# Mutating an antibody against a WYL domain-containing protein

The target was a WYL domain-containing protein: AWDGTPFDEYYNNLIGVTKTEKDPVHKVVLQIDPRHAPYVLTKPLHHSQEILKEDEEGTIVSIEVILNFELEREILGFGEHMKVLSPKSLAKKIALRLANAVQGYE

The starting antibody Fv, with heavy (HC) and light (LC) chains each numbered sequentially: VH: EVQLVESGGGLVQPGGSLRLSCAASGFTLRGYLIHWVRQAPGKGLEWVASIFTSTGTSSYADSVKGRFTISADTSKNTAYLQMNSLRAEDTAVYYCARLGFRDKGEDEPLLAFQYWGQGTLVTVSS VL: DIQMTQSPSSLSASVGDRVTITCRASQSIDEFLAWYQQKPGKAPKLLIYSADDLKSGVPSRFSGSRSGTDFTLTISSLQPEDFATYYCQQSKSSPYTFGQGTKVEIK

A model of the two together, with the target as the first chain:
């Protein structure tokens, strides 16, 4: 049953619609290479996106979201052009998925 | 190396105004967040304001909203804190600070103040 | 606003002692917690970032740990140069709040 949370508040901190009850909101920190940063800046990944740094090495942004499959899909869609800097658990999960994906092409 | 140097502190009467400067060297200010943190005599640290220098997007502690304005002039590699309607409780050493993004020879999102200036004292007194 | 409750406010210890300082966040801040050391008349110096990552150049006697919203700074064997005030700080969301500080005095 719905727990009384307003609909917009319920989805405020996620990418996509996949949410398990009591999922914590994380600050996710992403580094994007200089060539691809403009796409992320003009079409933010999430309305909470903030720029933390930009220079010739690339752009670092943060978003405040729950960690779900849709987030992982967005990150993986950029391949090597987007790197998860934090949280460490997400970075490890993305690294593992990329390593496993490479084995499928060997 | 990265350095931040504050200036502009001094004695000012309540209700007065003062403008602090944070001169940056060792990096290009454009594209970074710059923060002001203050410390009243004998007291702890209080975050005051921040600005992303490329866009001017800024945020403020409630204690200073409407009275203080943070800005940056990237052509001078300098950030500013304009303080208006000063009160006795604004008496403090004011530091500028920047986040760190490298440690141990690696890109690291420290998200912590790795770089601080020496501070500049603001005294608000009749 | 996220409140950072730091304890103790002061302590006295001898050289060689193990010192523990704690900091509690009023809500989840993930790993976005830093520890700073400040000596009189000086700017704060970053010791620990991301709750438990030791900043390069900081002696290994300093360590950080996290359990939920409780964070701990440990000095395993206190040295004379560790006489200072220590602050925790969250950087999850604005306003970026500090604990009130812990003054470490040598007996």
């Amino acid at each position: 049953a719905w727990d009384g949370t307003p609909f917009d508040e319920y989805y405020n901190n996620l990418i996509g619609v996949t949410k398990t009850e009591k999922d914590p909101v994380h600050k996710v920190v992403l580094q994007i290479d200089p060539r691809h940063a403009p796409y992320v800046l003009t079409k933010p990944l999430h309305h909470s996106q903030e720029i933390l740094k930009e220079d010739e090495e690339g752009t670092i942004v943060s978003i405040e979201v729950i960690l779900n499959f849709e987030l992982e899909r967005e990150i993986l869609g950029f391949g090597e052009h987007m790197k998860v800097l934090s949280p460490k658990s997400l970075a490890k999960k993305i690294a593992l998925r990329l390593a496993n994906a490479v084995q499928g092409y060997e | 190396e990265v350095q931040l140097v504050e200036s502009g502190g001094g004695l000012v009467q309540p209700g007065g105004s003062l403008r602090l400067s944070c001169a940056a060297s060792g990096f290009t200010l454009r594209g970074y967040l710059i923060h002001w943190v203050r410390q009243a005599p004998g007291k702890g640290l209080e975050w005051v304001a921040s600005i992303f220098t490329s866009t001017g997007t800024s945020s403020y502690a409630d204690s200073v909203k409407g009275r203080f304005t943070i800005s940056a002039d990237t052509s001078k590699n300098t950030a500013y804190l304009q303080m208006n309607s000063l009160r006795a409780e604004d008496t403090a050493v004011y530091y500028c600070a920047r986040l760190g993004f490298r440690d141990k020879g690696e890109d690291e999102p420290l998200l912590a103040f790795q770089y601080w200036g020496q501070g500049t004292l603001v005294t608000v007194s009749s | 606003d996220i409140q950072m409750t730091q304890s103790p406010s002061s302590l006295s210890a001898s050289v060689g002692d193990r010192v523990t300082i704690t900091c509690r966040a009023s809500q989840s801040i993930d790993e976005f917690l830093a520890w700073y050391q400040q000596k009189p008349g000086k700017a704060p110096k970053l010791l620990i970032y991301s709750a438990d990552d030791l900043k390069s150049g900081v002696p290994s006697r300093f360590s950080g740990s996290r359990s939920g919203t409780d964070f701990t700074l440990t000095i395993s064997s206190l040295q004379p140069e560790d006489f200072a005030t220590y602050y925790c700080q969250q950087s999850k969301s604005s306003p970026y709040t500090f604990g009130q500080g812990t003054k470490v005095e040598i007996k």

All structures and binding effects here were computed, not measured.

## HC Y to V at position 32 and L to V at 111

HC Y32 rested against target K53, while HC L111 grazed target V29 and L52. Bearing both valines, the antibody was predicted to bind less strongly, so the starting design remained the template.

HC V32 only brushed target L52 and K53, and HC V111 stayed marginal. The shorter side chains probably covered too little surface, though either mutation could have been responsible.

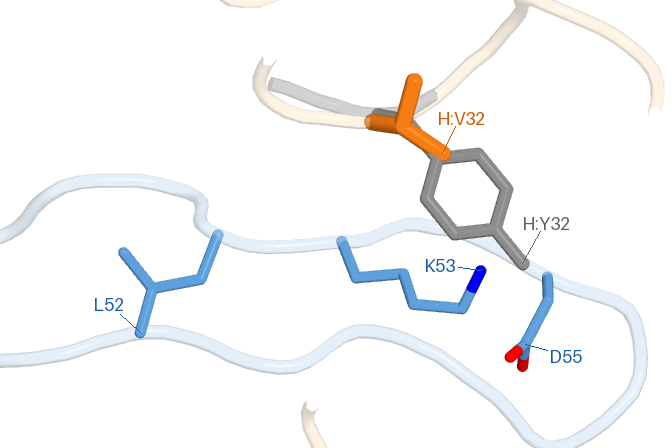
HC Y to V at position 32 near target L52, K53 and D55, with the old side chain gray, the new one orange and target residues blue. The close-ups each come from a single predicted structure, whose polar contacts are dashed; a bond that most other predictions lack is treated as absent in the text.

## LC E to Y at position 31

LC E31 hydrogen-bonded to target S86 and the K88 backbone, and lay against P87. The tyrosine mutation decreased predicted affinity and was dropped.

LC Y31 found no stable contact, and neighboring LC F32 lost target S86. New salt bridges elsewhere did not compensate, suggesting that a carboxylate suited this polar patch better than a bulky ring.

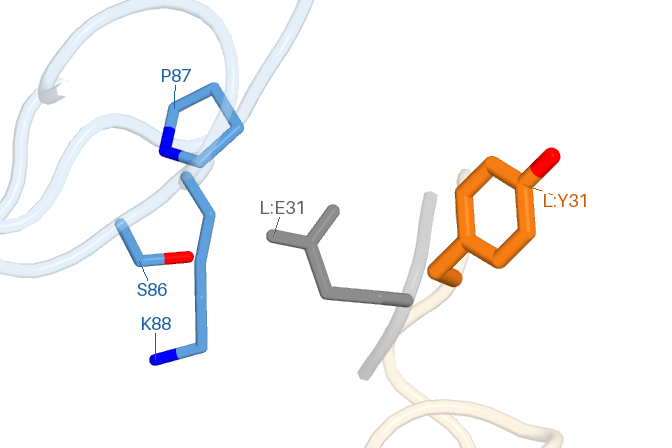
LC E to Y at position 31, with target S86, P87 and K88.

## HC L to W at position 33

HC L33 sat against target L52. With tryptophan there, modelled binding improved, and this variant became the template.

HC W33 kept the hydrophobic contact and added a hydrogen bond to the backbone of target I51. The likely advantage was the indole NH, a donor that leucine lacks.

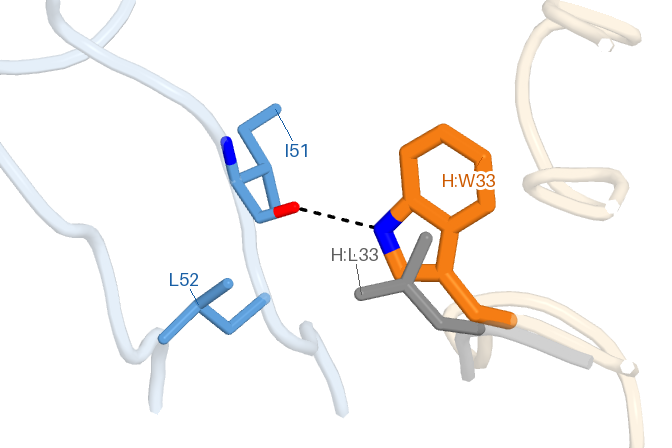
HC L to W at position 33, with target I51 and L52.

## HC T to A at position 53 and LC K to N at 92

HC T53 had no stable contact, while LC K92 leaned on target K27 and hydrogen-bonded to it through its own backbone. As I read the prediction, the pair was a gain for binding, and both mutations were kept.

LC N92 only grazed target K27, and HC A53 stayed unengaged. Among several shifts elsewhere, HC Y32 reached target D55. Removing a positive charge beside target K27 may have helped, but neither mutation was tested alone.

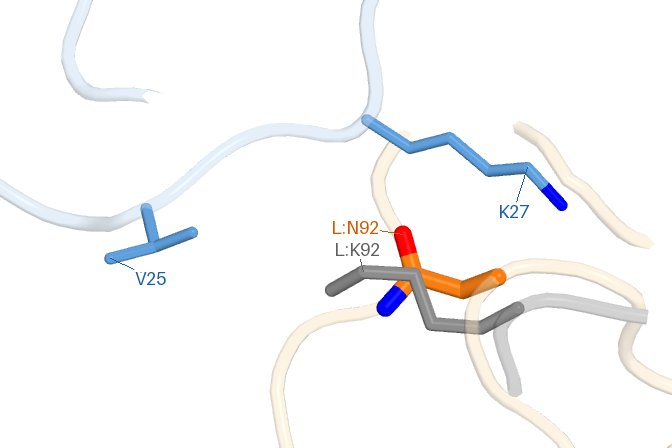
LC K to N at position 92, with target V25 and K27.

## HC D to G at position 107 and E to K at 108

HC D107 touched and hydrogen-bonded to target Q31, whereas HC E108 had no lasting partner. Carrying both mutations, the antibody was expected to bind more strongly and became the template.

Neither new residue held on to the target, so the contacts did not explain the gain. Altered loop flexibility or charge may have contributed.

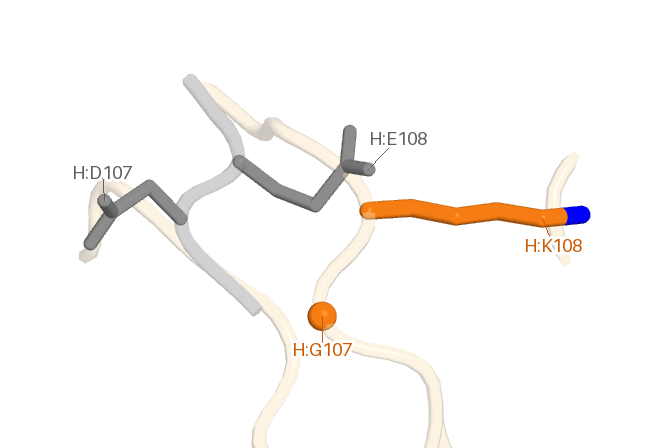
HC D to G at position 107 and E to K at 108, with the old antibody overlaid on the new pose.

## HC F to G at position 101

HC F101 nestled against target L52, K53 and I60. The change to glycine sharply decreased predicted affinity, and the template stood.

HC G101 barely reached target K53, and HC Y32 lost its hold on target D55. Removing the ring probably uncovered a hydrophobic patch and loosened the loop.

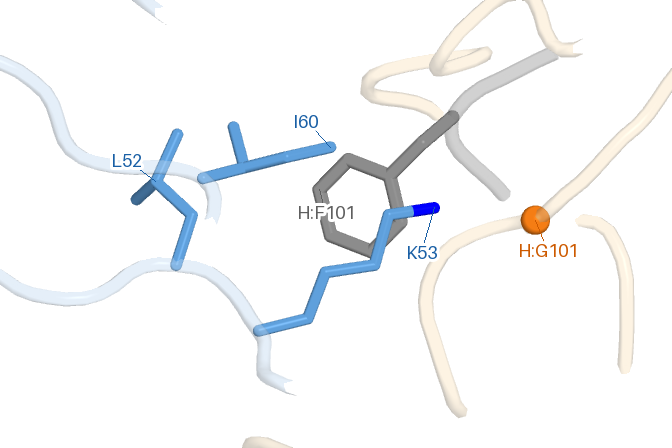
HC F to G at position 101, with target L52, K53 and I60.

## HC G to D at position 31

HC G31 shared a backbone-to-backbone hydrogen bond with target E54. With aspartate there, computed binding deteriorated, so glycine stayed.

HC D31 preserved the bond and added contact with target E54 and D55. That placed an acid against two acids, and repulsion plausibly outweighed the extra packing.

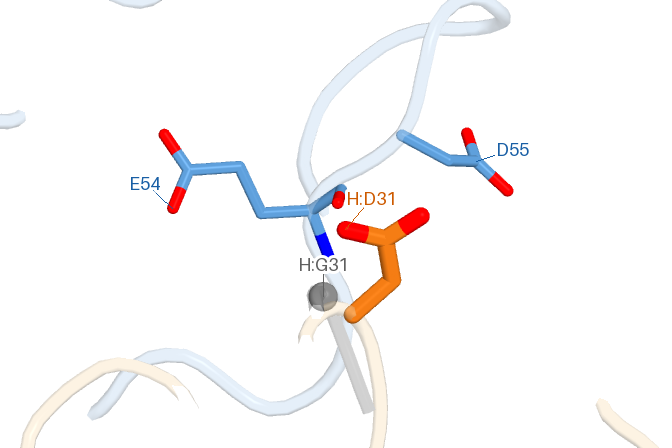
HC G to D at position 31, with target E54 and D55.

## HC Y to I at position 32 and LC D to N at 53

HC Y32 lay against target K53 and D55, hydrogen-bonding to the latter, and LC D53 formed a salt bridge with target K88. The pair amounted to a predicted loss for binding and was discarded.

HC I32 retained only target K53, while LC N53 scarcely met target K88. Losing the hydroxyl, the negative charge or both could explain the decline.

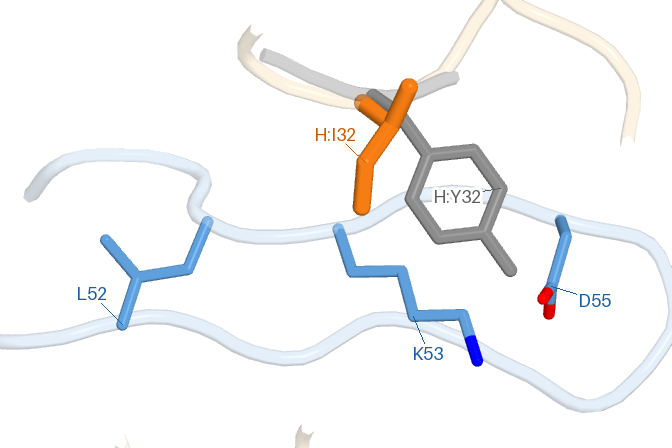
HC Y to I at position 32, with target L52, K53 and D55.

## LC S to V at position 50 and D to R at 52

LC S50 brushed target K88, and LC D52 made a salt bridge to it. Bearing these mutations, the antibody was predicted to bind far less strongly, and neither was kept.

Neither replacement made stable contact, and LC E31 also let go of target K88. Reversing a charge beside that lysine seemed the likelier cause, although the valine could have contributed.

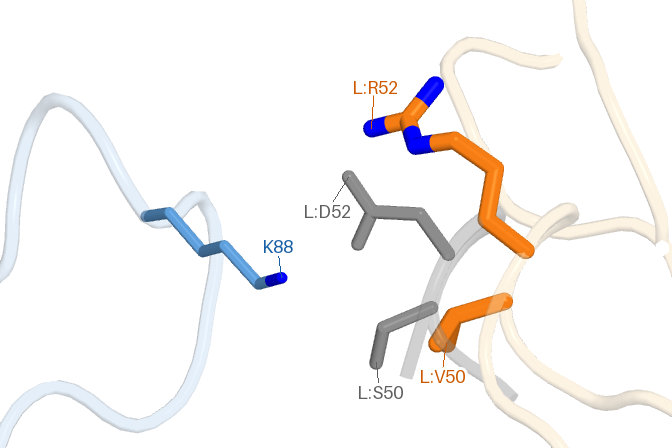
LC D to R at position 52 and S to V at 50, with target K88.

## HC L to A at position 111

HC L111 made only glancing contact with target K27, V29 and L52. Shortening it to alanine decreased modelled affinity, so leucine remained.

HC A111 had no steady contact with the target. Leucine may have filled space at the interface or supported its own loop, making it more useful than its light contacts implied.

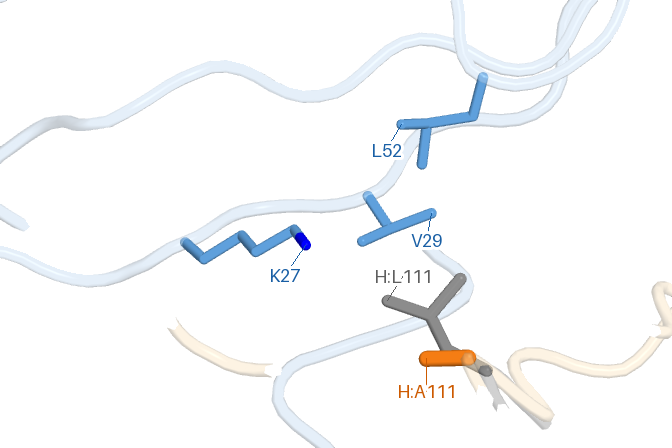
HC L to A at position 111, with target K27, V29 and L52.

## HC W to I at position 33 and LC D to L at 52

HC W33 covered target L52 and hydrogen-bonded to the I51 backbone, while LC D52 paired with target K88. After both mutations, predicted binding fell below that of the template, which was retained.

HC I33 still touched target L52, but the hydrogen bond was gone, as was the salt bridge from LC position 52. Aliphatic side chains can supply neither interaction, and either loss may have mattered.

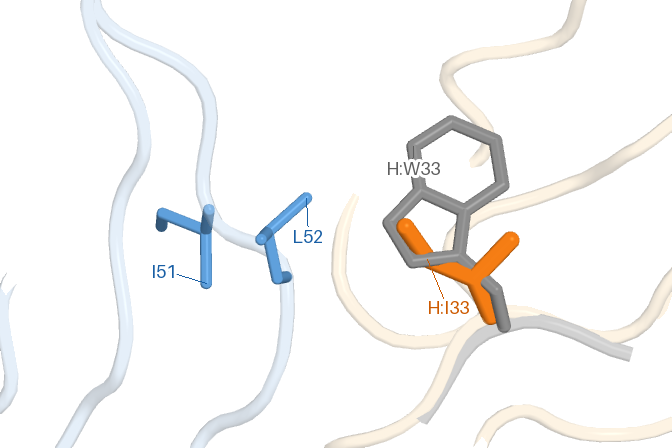
HC W to I at position 33, with target I51 and L52.

## HC F to H at position 101 and LC N to I at 92

HC F101 covered target L52, K53 and I60, and LC N92 skimmed target K27. I read this pair as a large predicted loss for binding, and the template was unchanged.

HC H101 kept target K53 and hydrogen-bonded to D55 and E57, but left L52 and I60. LC I92 gained packing and a backbone hydrogen bond with target K27, while LC S91 and LC Y96 lost their bonds to it. The new contacts apparently could not repay the losses at one or both sites.

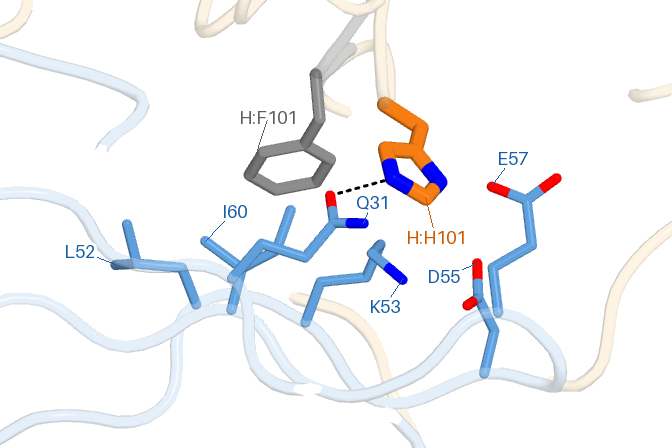
HC F to H at position 101, with target L52, K53, D55, E57 and I60.

## HC G to V at position 31 and F to R at 52

HC G31 hydrogen-bonded to the backbone of target E54, and HC F52 rested on target I51. With both mutations, the antibody was expected to bind much less strongly, so the variant was set aside.

HC V31 touched target E54 without the backbone bond, HC R52 still met target I51, and HC Y32 lost target D55. Branched valine may have distorted the loop, and arginine may have been a poor partner for isoleucine.

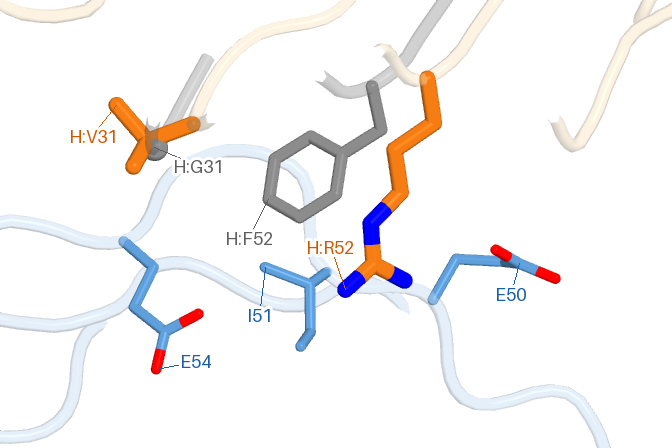
HC G to V at position 31 and F to R at 52, with target E50, I51 and E54.

## LC E to R at position 31 and D to R at 53

LC E31 contacted target P87 and K88, hydrogen-bonding to the lysine's backbone, while LC D53 paired with its charge. The two arginines greatly decreased computed affinity and were not carried forward.

LC R31 had no stable partner, LC R53 sat close to positively charged target K88, and the LC D52 salt bridge also vanished. Repulsion probably disrupted the whole cluster.

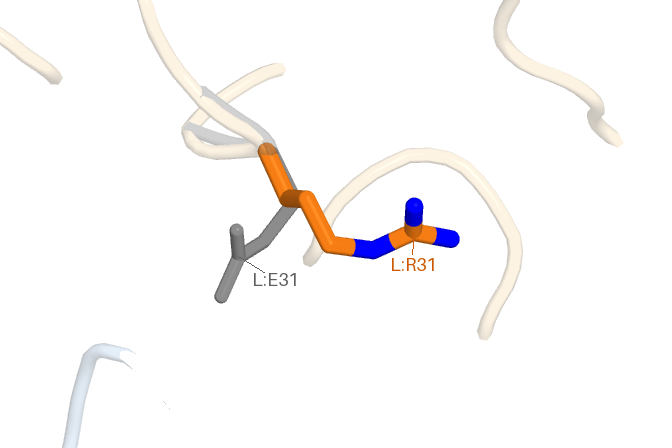
LC E to R at position 31, with the old antibody overlaid on the new pose.

## LC Y to F at position 96

LC Y96 hydrogen-bonded to target K27. With phenylalanine there, predicted binding held roughly steady, and the template kept its tyrosine.

Lacking the hydroxyl, LC F96 only brushed target K27. The bond seemed to be worth little, perhaps because water could satisfy the lysine equally well.

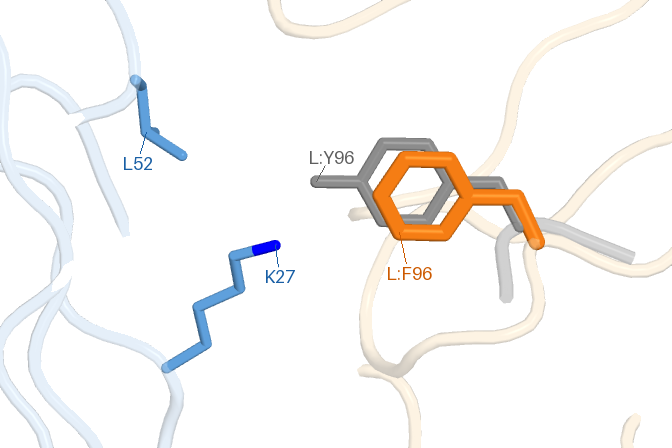
LC Y to F at position 96, with target K27 and L52.

## HC F to L at position 101 and LC F to L at 32

HC F101 lay across target L52, K53 and I60, and LC F32 across target K27, V29 and S86. By my reading, the two leucines were a loss for modelled binding, and neither was adopted.

HC L101 kept only target K53, and LC L32 only target K27. Leucine apparently could not span the same surface as a flat ring, though each site's share of the loss remained unclear.

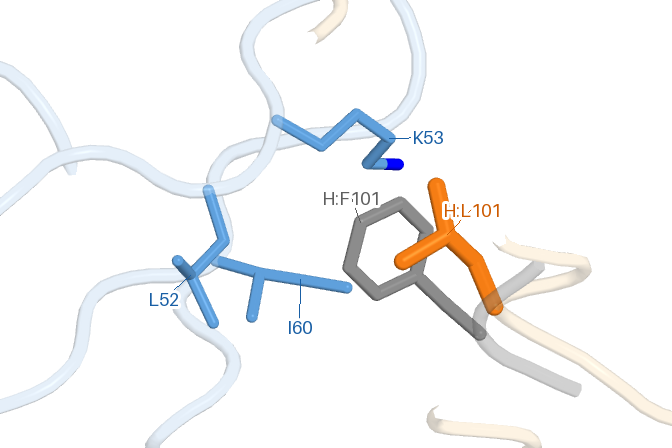
HC F to L at position 101, with target L52, K53 and I60.

## The final design

The best design overall came from the fifth variant: VH: EVQLVESGGGLVQPGGSLRLSCAASGFTLRGYWIHWVRQAPGKGLEWVASIFASTGTSSYADSVKGRFTISADTSKNTAYLQMNSLRAEDTAVYYCARLGFRDKGEGKPLLAFQYWGQGTLVTVSS VL: DIQMTQSPSSLSASVGDRVTITCRASQSIDEFLAWYQQKPGKAPKLLIYSADDLKSGVPSRFSGSRSGTDFTLTISSLQPEDFATYYCQQSNSSPYTFGQGTKVEIK

It carried HC L to W at position 33, T to A at 53, D to G at 107 and E to K at 108, plus LC K to N at 92. It was predicted to bind far better than the starting antibody, with a confidently modelled interface.

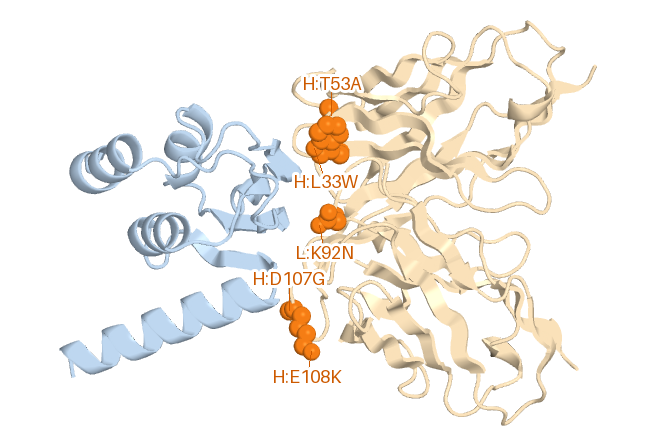
The final complex, with the target pale blue, the antibody pale orange and side chains that differ from the start as orange spheres.

## What this target wants from a binder

Along target I51 to D55 and nearby I60, the predictions favored aromatic side chains. Single mutations supported HC F101 for hydrophobic coverage and HC W33 for packing plus a hydrogen bond to the target backbone. Support for HC Y32 and HC F52 came only from paired mutations. Glycine fared best at HC position 31, and leucine at HC position 111.

Around target K88, the predictions favored acids: LC E31, LC D52 and LC D53, the last two tested only in paired variants. Nearby, the ring of LC F32 appeared to suit target K27, V29 and S86, while the hydroxyl of LC Y96 was dispensable.

The predictions argued against positive charge near target K88, an acid at HC position 31 beside target E54 and D55, and smaller or more polar replacements for the rings that covered the target's hydrophobic residues.